Target, an Activator of Hsp90 ATPase homologue 1/2-like C-terminal domain-containing protein from Betaproteobacteria: MNPHVTAVDNTTIRLERILPGPIERVWSYVTDSKKRGQWFASGEFELKVGGKAELVFDHDNLSDERYPADALKHKGKVVTGTVVRCEPPHLLTFNWGPNPTDSEITFELSHSGDNVLLAITHRNIQTRDLKVNYASGWDTHTAILEDILTGTPRRPFWTAHRELVKSYEQRI

Starting minibinder, 83 residues: HRLSPAIRALRNEAEALQRRLVAAYNRWRASGSPADEAAYEAMQREFNRDIDRKAAQLAELRRNSDDDDDDDLAELLLFLYPI

Computed backbone of the complex, before any changes:
Amino acid sequence: MNPHVTAVDNTTIRLERILPGPIERVWSYVTDSKKRGQWFASGEFELKVGGKAELVFDHDNLSDERYPADALKHKGKVVTGTVVRCEPPHLLTFNWGPNPTDSEITFELSHSGDNVLLAITHRNIQTRDLKVNYASGWDTHTAILEDILTGTPRRPFWTAHRELVKSYEQRI
Amino acid sequence: HRLSPAIRALRNEAEALQRRLVAAYNRWRASGSPADEAAYEAMQREFNRDIDRKAAQLAELRRNSDDDDDDDLAELLLFLYPI
Repeated sequence: MNPHVTAVDNTTIRLERILPGPIERVWSYVTDSKKRGQWFASGEFELKVGGKAELVFDHDNLSDERYPADALKHKGKVVTGTVVRCEPPHLLTFNWGPNPTDSEITFELSHSGDNVLLAITHRNIQTRDLKVNYASGWDTHTAILEDILTGTPRRPFWTAHRELVKSYEQRI
Repeated sequence: HRLSPAIRALRNEAEALQRRLVAAYNRWRASGSPADEAAYEAMQREFNRDIDRKAAQLAELRRNSDDDDDDDLAELLLFLYPI
């Protein structure tokens, strides 16, 4: 198994994944509410510095696999943050809320031949348990994005996530 | 440092509400009835509202304290952050 996420430091993780292009298509899956809702979370982003970044989490929309009972605590969460940086089609940075303890996430897209390198840097993670959760989450979410972009059925989210948690508990 | 009583209370309350949510879900899954489905959906909305209130309460407690190295804090944070 070749994990896509590494710890950059105690509070920061980074994912890297090669995806099919073109870059404008991948960018639309990061920035458009409906498209982003197919692999991560819906919600409207005002794509300018200081704009609203709304995320609406419902993983029943990500695959045919429904929330298991022990994950229902996560269903329907709404997070509202602010766009910190936006340079289409290459860079989007936003935070997860107004508090100093809230995370900051950067999506970076660059050309890799006919493909696209996606990098996700997730900063200000407060505990090791959250680092494991976010590493497993980003790996699983971007695997489903890859399924979409390659035209294959989206893999079962919770099954894949459970396996990746086992891996990242050892690595991160 | 020992667990903050206020943070422990928030974590314990979130866990209790989660147990009620799971119980309502399991009842609906077993019965398939519209009444049980409606009860589960109402419980999910109540849970989400309560968790948002707890997030605001935690933020206030943390502004008044420098001690962030707490197991109850770590557990409560897992309730607050999806993925």

The binder's first two helices lay against the target's Ala69, Leu72, Lys73, Lys75 and Lys77. Its third helix and tail extended to the target's Phe57, Gln126, Asp129 and Leu130. Every structure and change in binding below came from computation, not experiment. Each variant was built on the incumbent, the best design up to that point, and compared with it.

## Variant 1

R11K, Q18D, A38R and D50S changed helices 1 and 2, where only Gln18 had grazed the target, at Asp70 and Lys73. Together they seemed favorable to predicted binding and were carried forward. Asp18 settled against the target's Lys73, plausibly suiting its positive charge, though no swap could be credited individually.

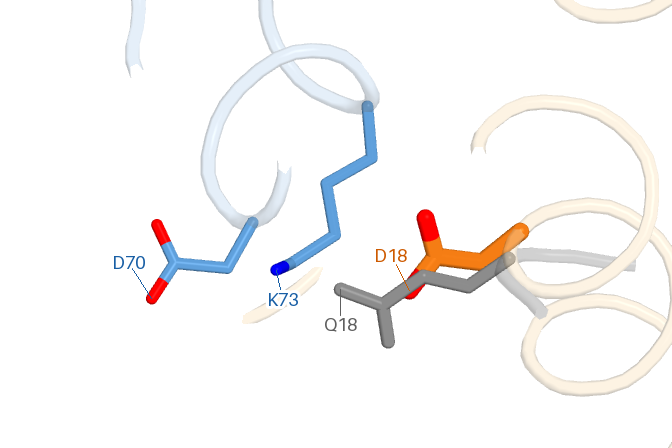
Q18D beside the target's Asp70 and Lys73, with the old side chain gray, the new one orange and target residues blue. Throughout, dashed lines are the polar contacts of just the one model drawn; the text follows the consensus of the predictions, so the two can differ.

## Variant 2

F47Q, R62M, L80Y and I83L were examined next. Phe47 had rested on the target's Lys73, Arg62 had paired with its Asp102, Leu80 had brushed its Lys77, and Ile83 had lain among its Trp96, Tyr134 and Trp138. Predicted binding was greatly diminished. Gln47 hardly reached Lys73, Met62 could form no salt bridge, and helix 2 lost its hydrogen bonds to the target's backbone. These losses probably outweighed Tyr80's new backbone bond to Lys77.

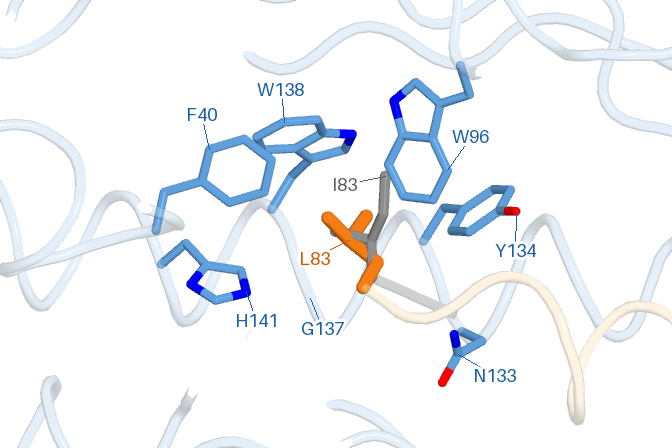
I83L among target residues including Phe40, Trp96, Tyr134, Trp138 and His141.

## Variant 3

S4A and E15V replaced helix 1 residues with no steady target contact. What they produced was tighter predicted binding, and both were kept. Neither new residue engaged the target, and the contacts elsewhere, largely reverting to the starting pattern, did not explain the gain.

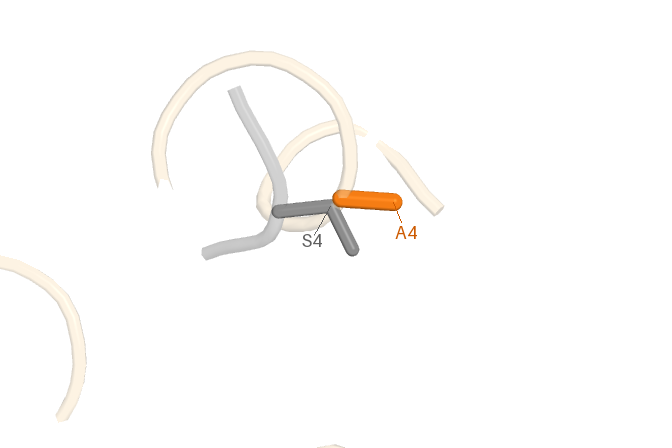
S4A, with no target residue near enough to draw.

## Variant 4

N48Q and L78Y altered Asn48, hydrogen-bonded to the target's Lys75 backbone, and Leu78, which sat on its Asp129 and Leu130. In the model, the pair seemed strongly unfavorable to binding. Gln48 lost that bond, and the binder's Gln44 lost its own. Tyr78 instead met the target's Lys73, His74 and Asn133. Excess length or bulk at either position may have been responsible.

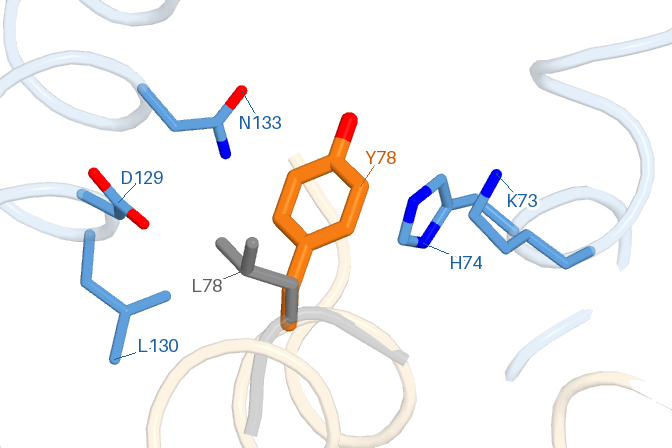
L78Y with the target's Lys73, His74, Asp129, Leu130 and Asn133.

## Variant 5

I51L was tested alone, at a helix 2 position that only skimmed the target's Lys77. Computed binding was diminished. Leu51 made the same marginal contact, leaving the decline unexplained.

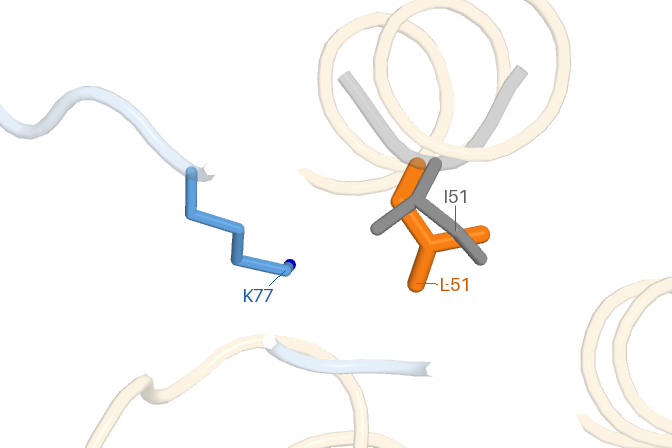
I51L near the target's Lys77.

## Variant 6

V22I, Q44H, F79Y and L80D changed residues that had met the target's Ala69, Leu72 backbone, Lys73 and, faintly, Lys77, respectively. The result was much weaker predicted binding. All four contacts survived, and His44 added a bond to the target's Lys75 backbone, but the binder's Arg62 let go of the target's Gln126. Replacing hydrophobic Leu80 with an acid may have unsettled helix 3.

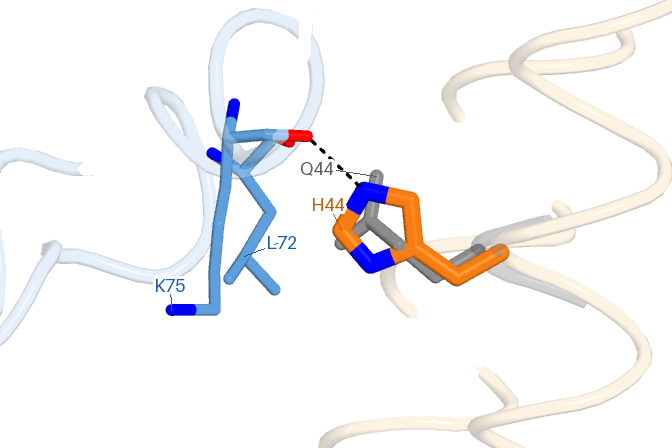
Q44H beside the target's Leu72 and Lys75.

## Variant 7

Y25I, R62Q, R63V and L77F came together. Tyr25 had covered the target's Ala69 and Leu72, Arg62 had bonded to its Gln126, Arg63 had grazed its Asn99, and Leu77 had touched its Gln126 and Leu130. The set appeared highly unfavorable to predicted binding. Ile25 and Phe77 kept their partners, but positions 62 and 63 disengaged. The binder's Gln44 and Asn48 also lost their bonds to the target's backbone, suggesting a poorer seat for helix 2.

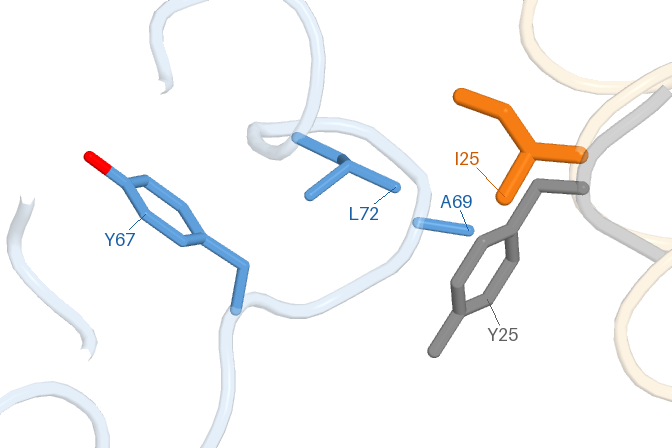
Y25I with the target's Tyr67, Ala69 and Leu72.

## Variant 8

Y25H and L80I were examined where Tyr25 had spanned the target's Ala69 and Leu72 and Leu80 had brushed its Lys77. Predicted binding was essentially unaffected, and the incumbent stayed. His25 retained only Leu72, while Ile80 remained peripheral. New packing by the binder's Arg62 and Ile83 may have compensated.

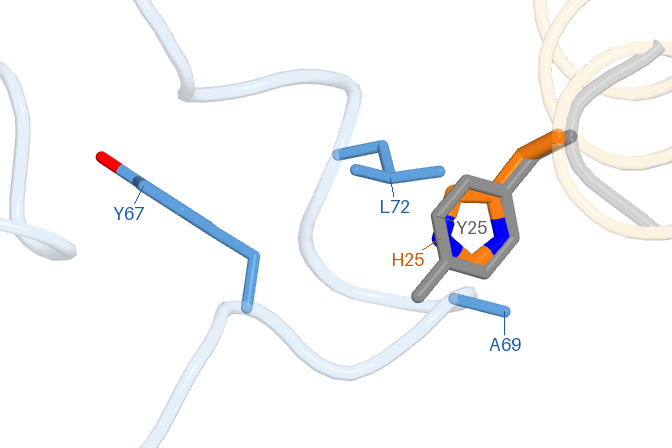
Y25H near the target's Tyr67, Ala69 and Leu72.

## Variant 9

D18N and V22I altered Asp18, by then just touching the target's Lys73, and Val22, which rested on its Ala69. They produced weaker computed binding. Both contacts persisted, so the cause was unclear; losing a negative charge near the lysine was one possibility.

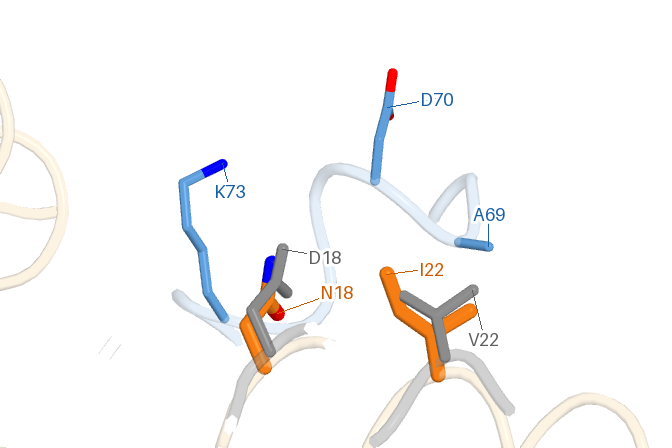
V22I and D18N with the target's Ala69, Asp70 and Lys73.

## Variant 10

V22E, L78R, P82R and I83L replaced four nonpolar contacts. Val22 had met the target's Ala69, Leu78 its Asp129 and Leu130, Pro82 its Phe57, Lys77, Val79 and Trp96, and Ile83 its His74, Trp158 and His161. The combination seemed severely unfavorable to predicted binding. No reliable bound arrangement emerged, perhaps because three charges had entered positions used for packing.

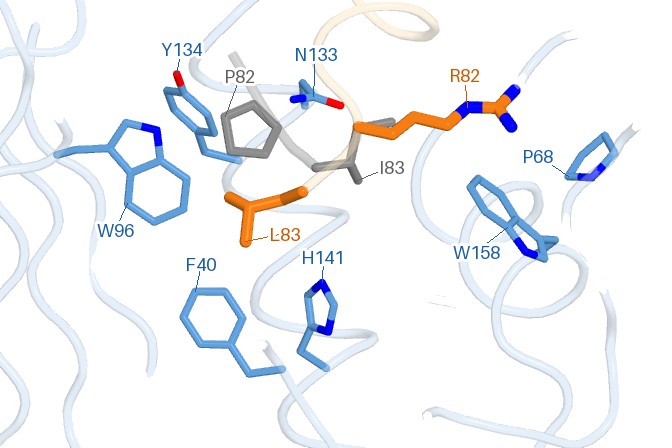
I83L and P82R with target residues including Phe40, Trp96, Tyr134 and His141.

## Variant 11

L78Q was examined alone, replacing the helix 3 leucine that lay on the target's Asp129 and Leu130. Predicted binding was enhanced, and this variant became the incumbent. Gln78 still touched Asp129 and hydrogen-bonded to the target's Asn133, while the binder's Tyr81 gained a backbone bond to the target's His74. An amide probably suited this partly polar patch because it could both pack and hydrogen-bond.

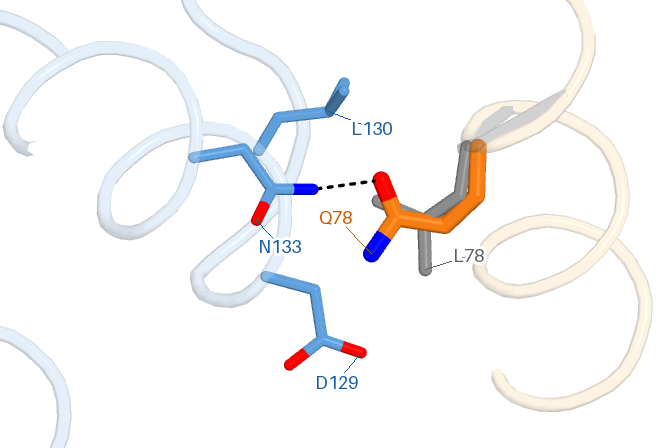
L78Q with the target's Asp129, Leu130 and Asn133.

## Variant 12

Y25H returned by itself, again replacing the ring over the target's Ala69 and Leu72. It yielded weaker modelled binding. His25 again missed Ala69, suggesting that the smaller ring covered this nonpolar patch less well. Variant 8 may have masked that cost through its second swap or different background.

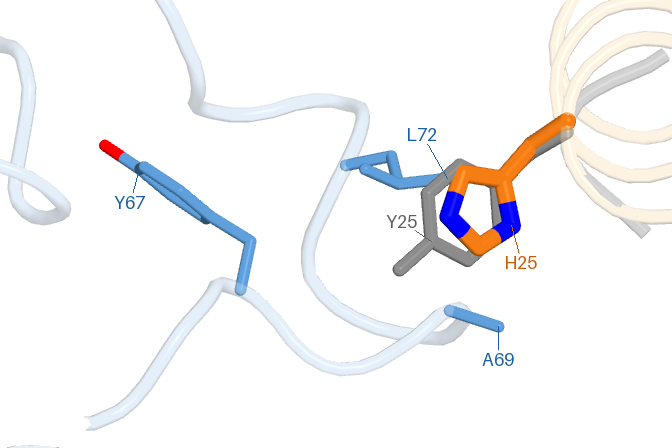
Y25H beside the target's Tyr67, Ala69 and Leu72.

## Variant 13

Q44K, A59V, P82D and I83V touched helix 2 and the tail. Gln44 had bonded to the target's Leu72 backbone, Ala59 had skimmed its Asn99, Pro82 had nestled against its Phe57 and Trp96, and Ile83 against its His74, Phe157 and His161. The swaps looked very unfavorable to predicted binding, and the model could not place the binder confidently. As in variant 10, a charge in Pro82's largely hydrophobic site was a suspect, but was not isolated.

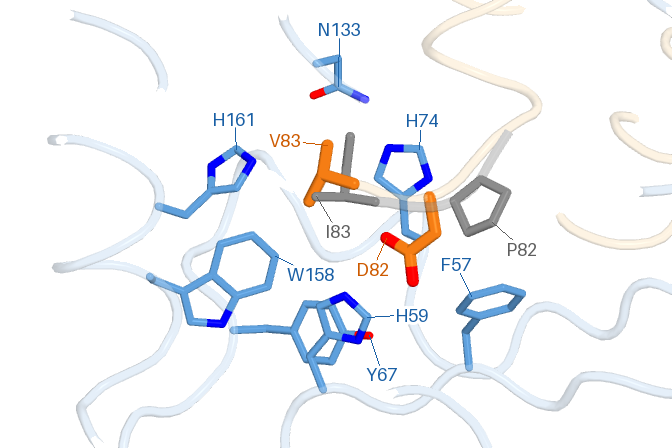
I83V and P82D with target residues including Phe57, His59, His74 and His161.

## Variant 14

L21D, Y25A, Y40E and Y81R were tried together. The first three positions had surrounded the target's Leu72, while Tyr81 had packed against its Trp96, Leu130 and Tyr134 and bonded to its His74, Asp102 and Gln126. Computed binding was sharply diminished. The binder shifted, and Arg81 kept only Leu130. New salt bridges from the binder's Asp18 and Asp21 to the target's Lys73 apparently could not replace the lost packing.

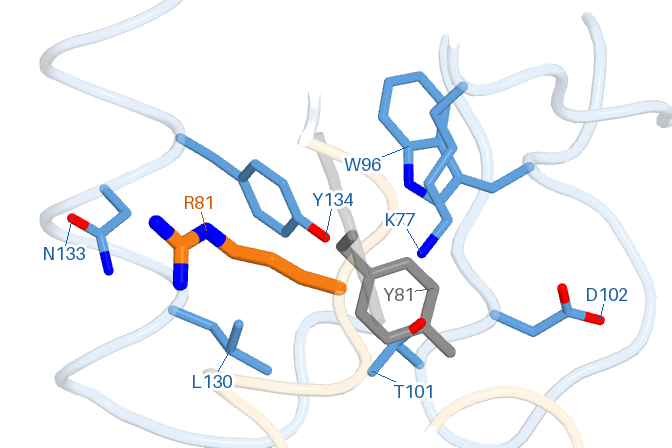
Y81R with target residues including Trp96, Asp102, Leu130 and Tyr134.

## Variant 15

Q44N shortened the helix 2 side chain that bonded to the target's Leu72 backbone. It gave weaker predicted binding. Asn44 bonded to the target's Lys75 backbone instead, and the binder's Tyr40 came away from Leu72. The shorter amide probably could not reach its former partner.

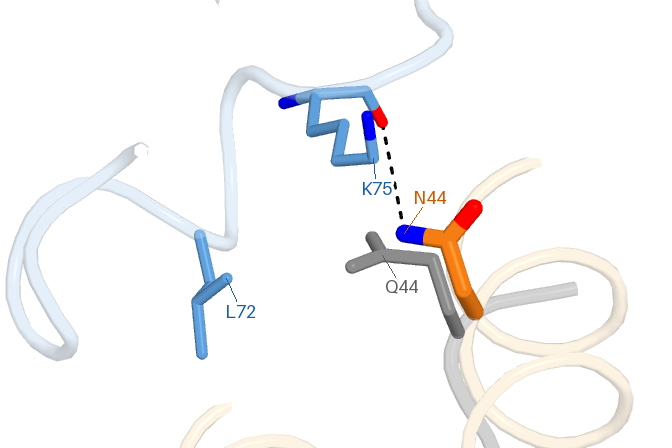
Q44N with the target's Leu72 and Lys75.

## Variant 16

Q44P, F47V, A59L and Y81Q changed the residues contacting the target's Leu72 backbone, Lys73, Asn99 (lightly) and the pocket beside Trp96, respectively. They seemed markedly unfavorable to modelled binding. Pro44 lost the hydrogen bond and may have distorted helix 2, Val47 lost Lys73, and Gln81 lost Trp96, Asp102 and Gln126. New contacts, including Leu59 on the target's Pro98, evidently fell short.

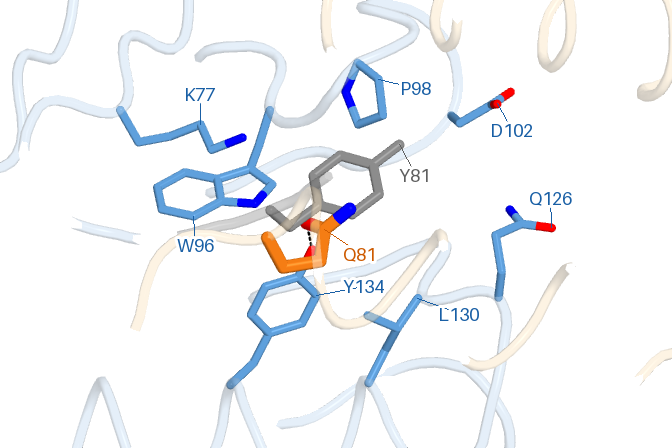
Y81Q with target residues including Trp96, Asp102, Gln126, Leu130 and Tyr134.

## Variant 17

Q78M was examined at the glutamine that touched the target's Asp129 and bonded to its Asn133. Predicted binding was diminished. Met78 packed against both and against the target's Leu130, but lost the Asn133 bond. As with leucine, nonpolar contact seemed worth less here than the amide.

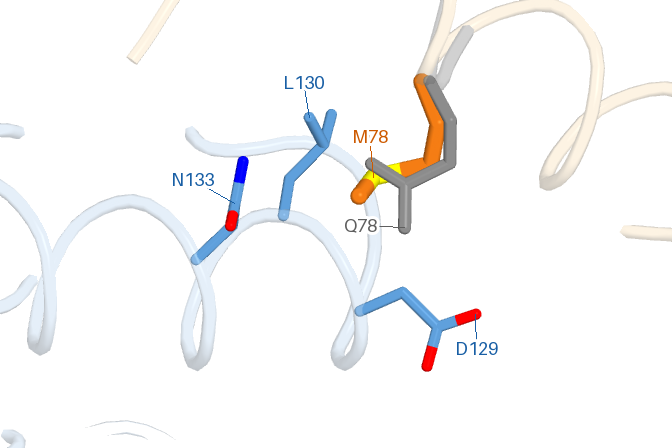
Q78M with the target's Asp129, Leu130 and Asn133.

## Variant 18

R29E and I51L replaced Arg29, which had no steady target contact, and Ile51, which grazed the target's Lys77. They left predicted binding about unaltered and were not kept. Neither changed its contacts. Since I51L alone had hurt on an earlier incumbent, R29E may have offset it, though the contacts did not show how.

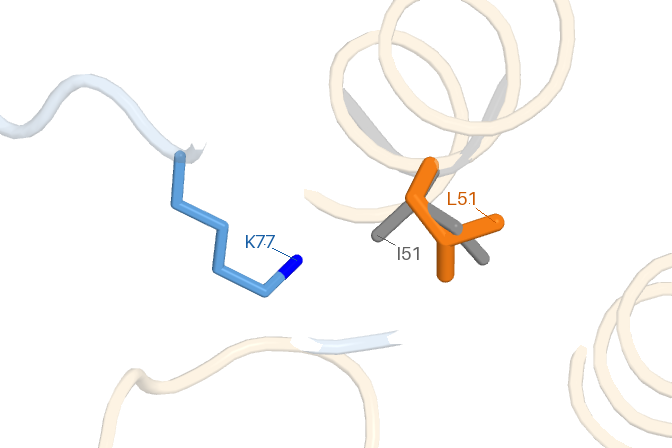
I51L beside the target's Lys77.

## The design and the target

Variant 11 was the best overall, carrying S4A, R11K, E15V, Q18D, A38R, D50S and L78Q. It was predicted to bind far better than the start, with a confidently modelled interface.

Final sequence: HRLAPAIRALKNEAVALDRRLVAAYNRWRASGSPADERAYEAMQREFNRSIDRKAAQLAELRRNSDDDDDDDLAELLQFLYPI

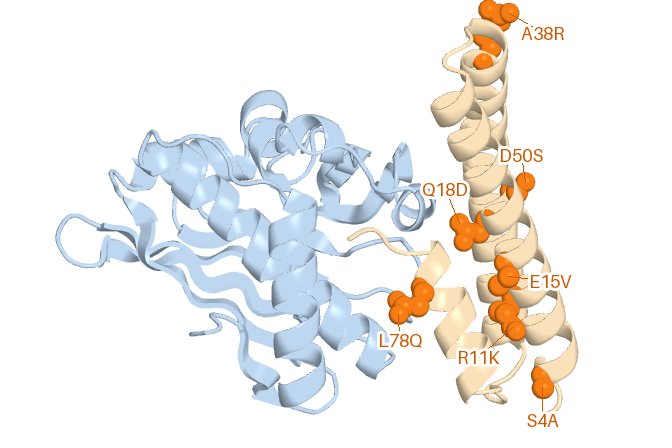
The final complex, with the target pale blue, the binder pale orange and side chains differing from the start as orange spheres.

Single swaps gave the clearest guidance. The predictions favored glutamine over leucine or methionine at binder position 78, facing the target's Asn133. They favored glutamine over asparagine at 44, reaching the target's Leu72 backbone, and tyrosine over histidine at 25, covering its Ala69 and Leu72.

Grouped swaps supported the rest less directly. The predictions favored hydrophobic or aromatic residues at binder positions 21, 22 and 40 around that same patch, and phenylalanines at 47 and 79 against the target's Lys73. They also favored retaining the binder's Asn48 for the target's Lys75 backbone, and Arg62 and Leu77 for its Gln126. In the tail, they favored Tyr81, Pro82 and Ile83 against the target's aromatic surface of Phe57, Trp96, Tyr134 and Phe157. They disfavored combinations that put charges into these packing positions, shrank the aromatic side chains or broke helix 2's hydrogen bonds to the target's backbone.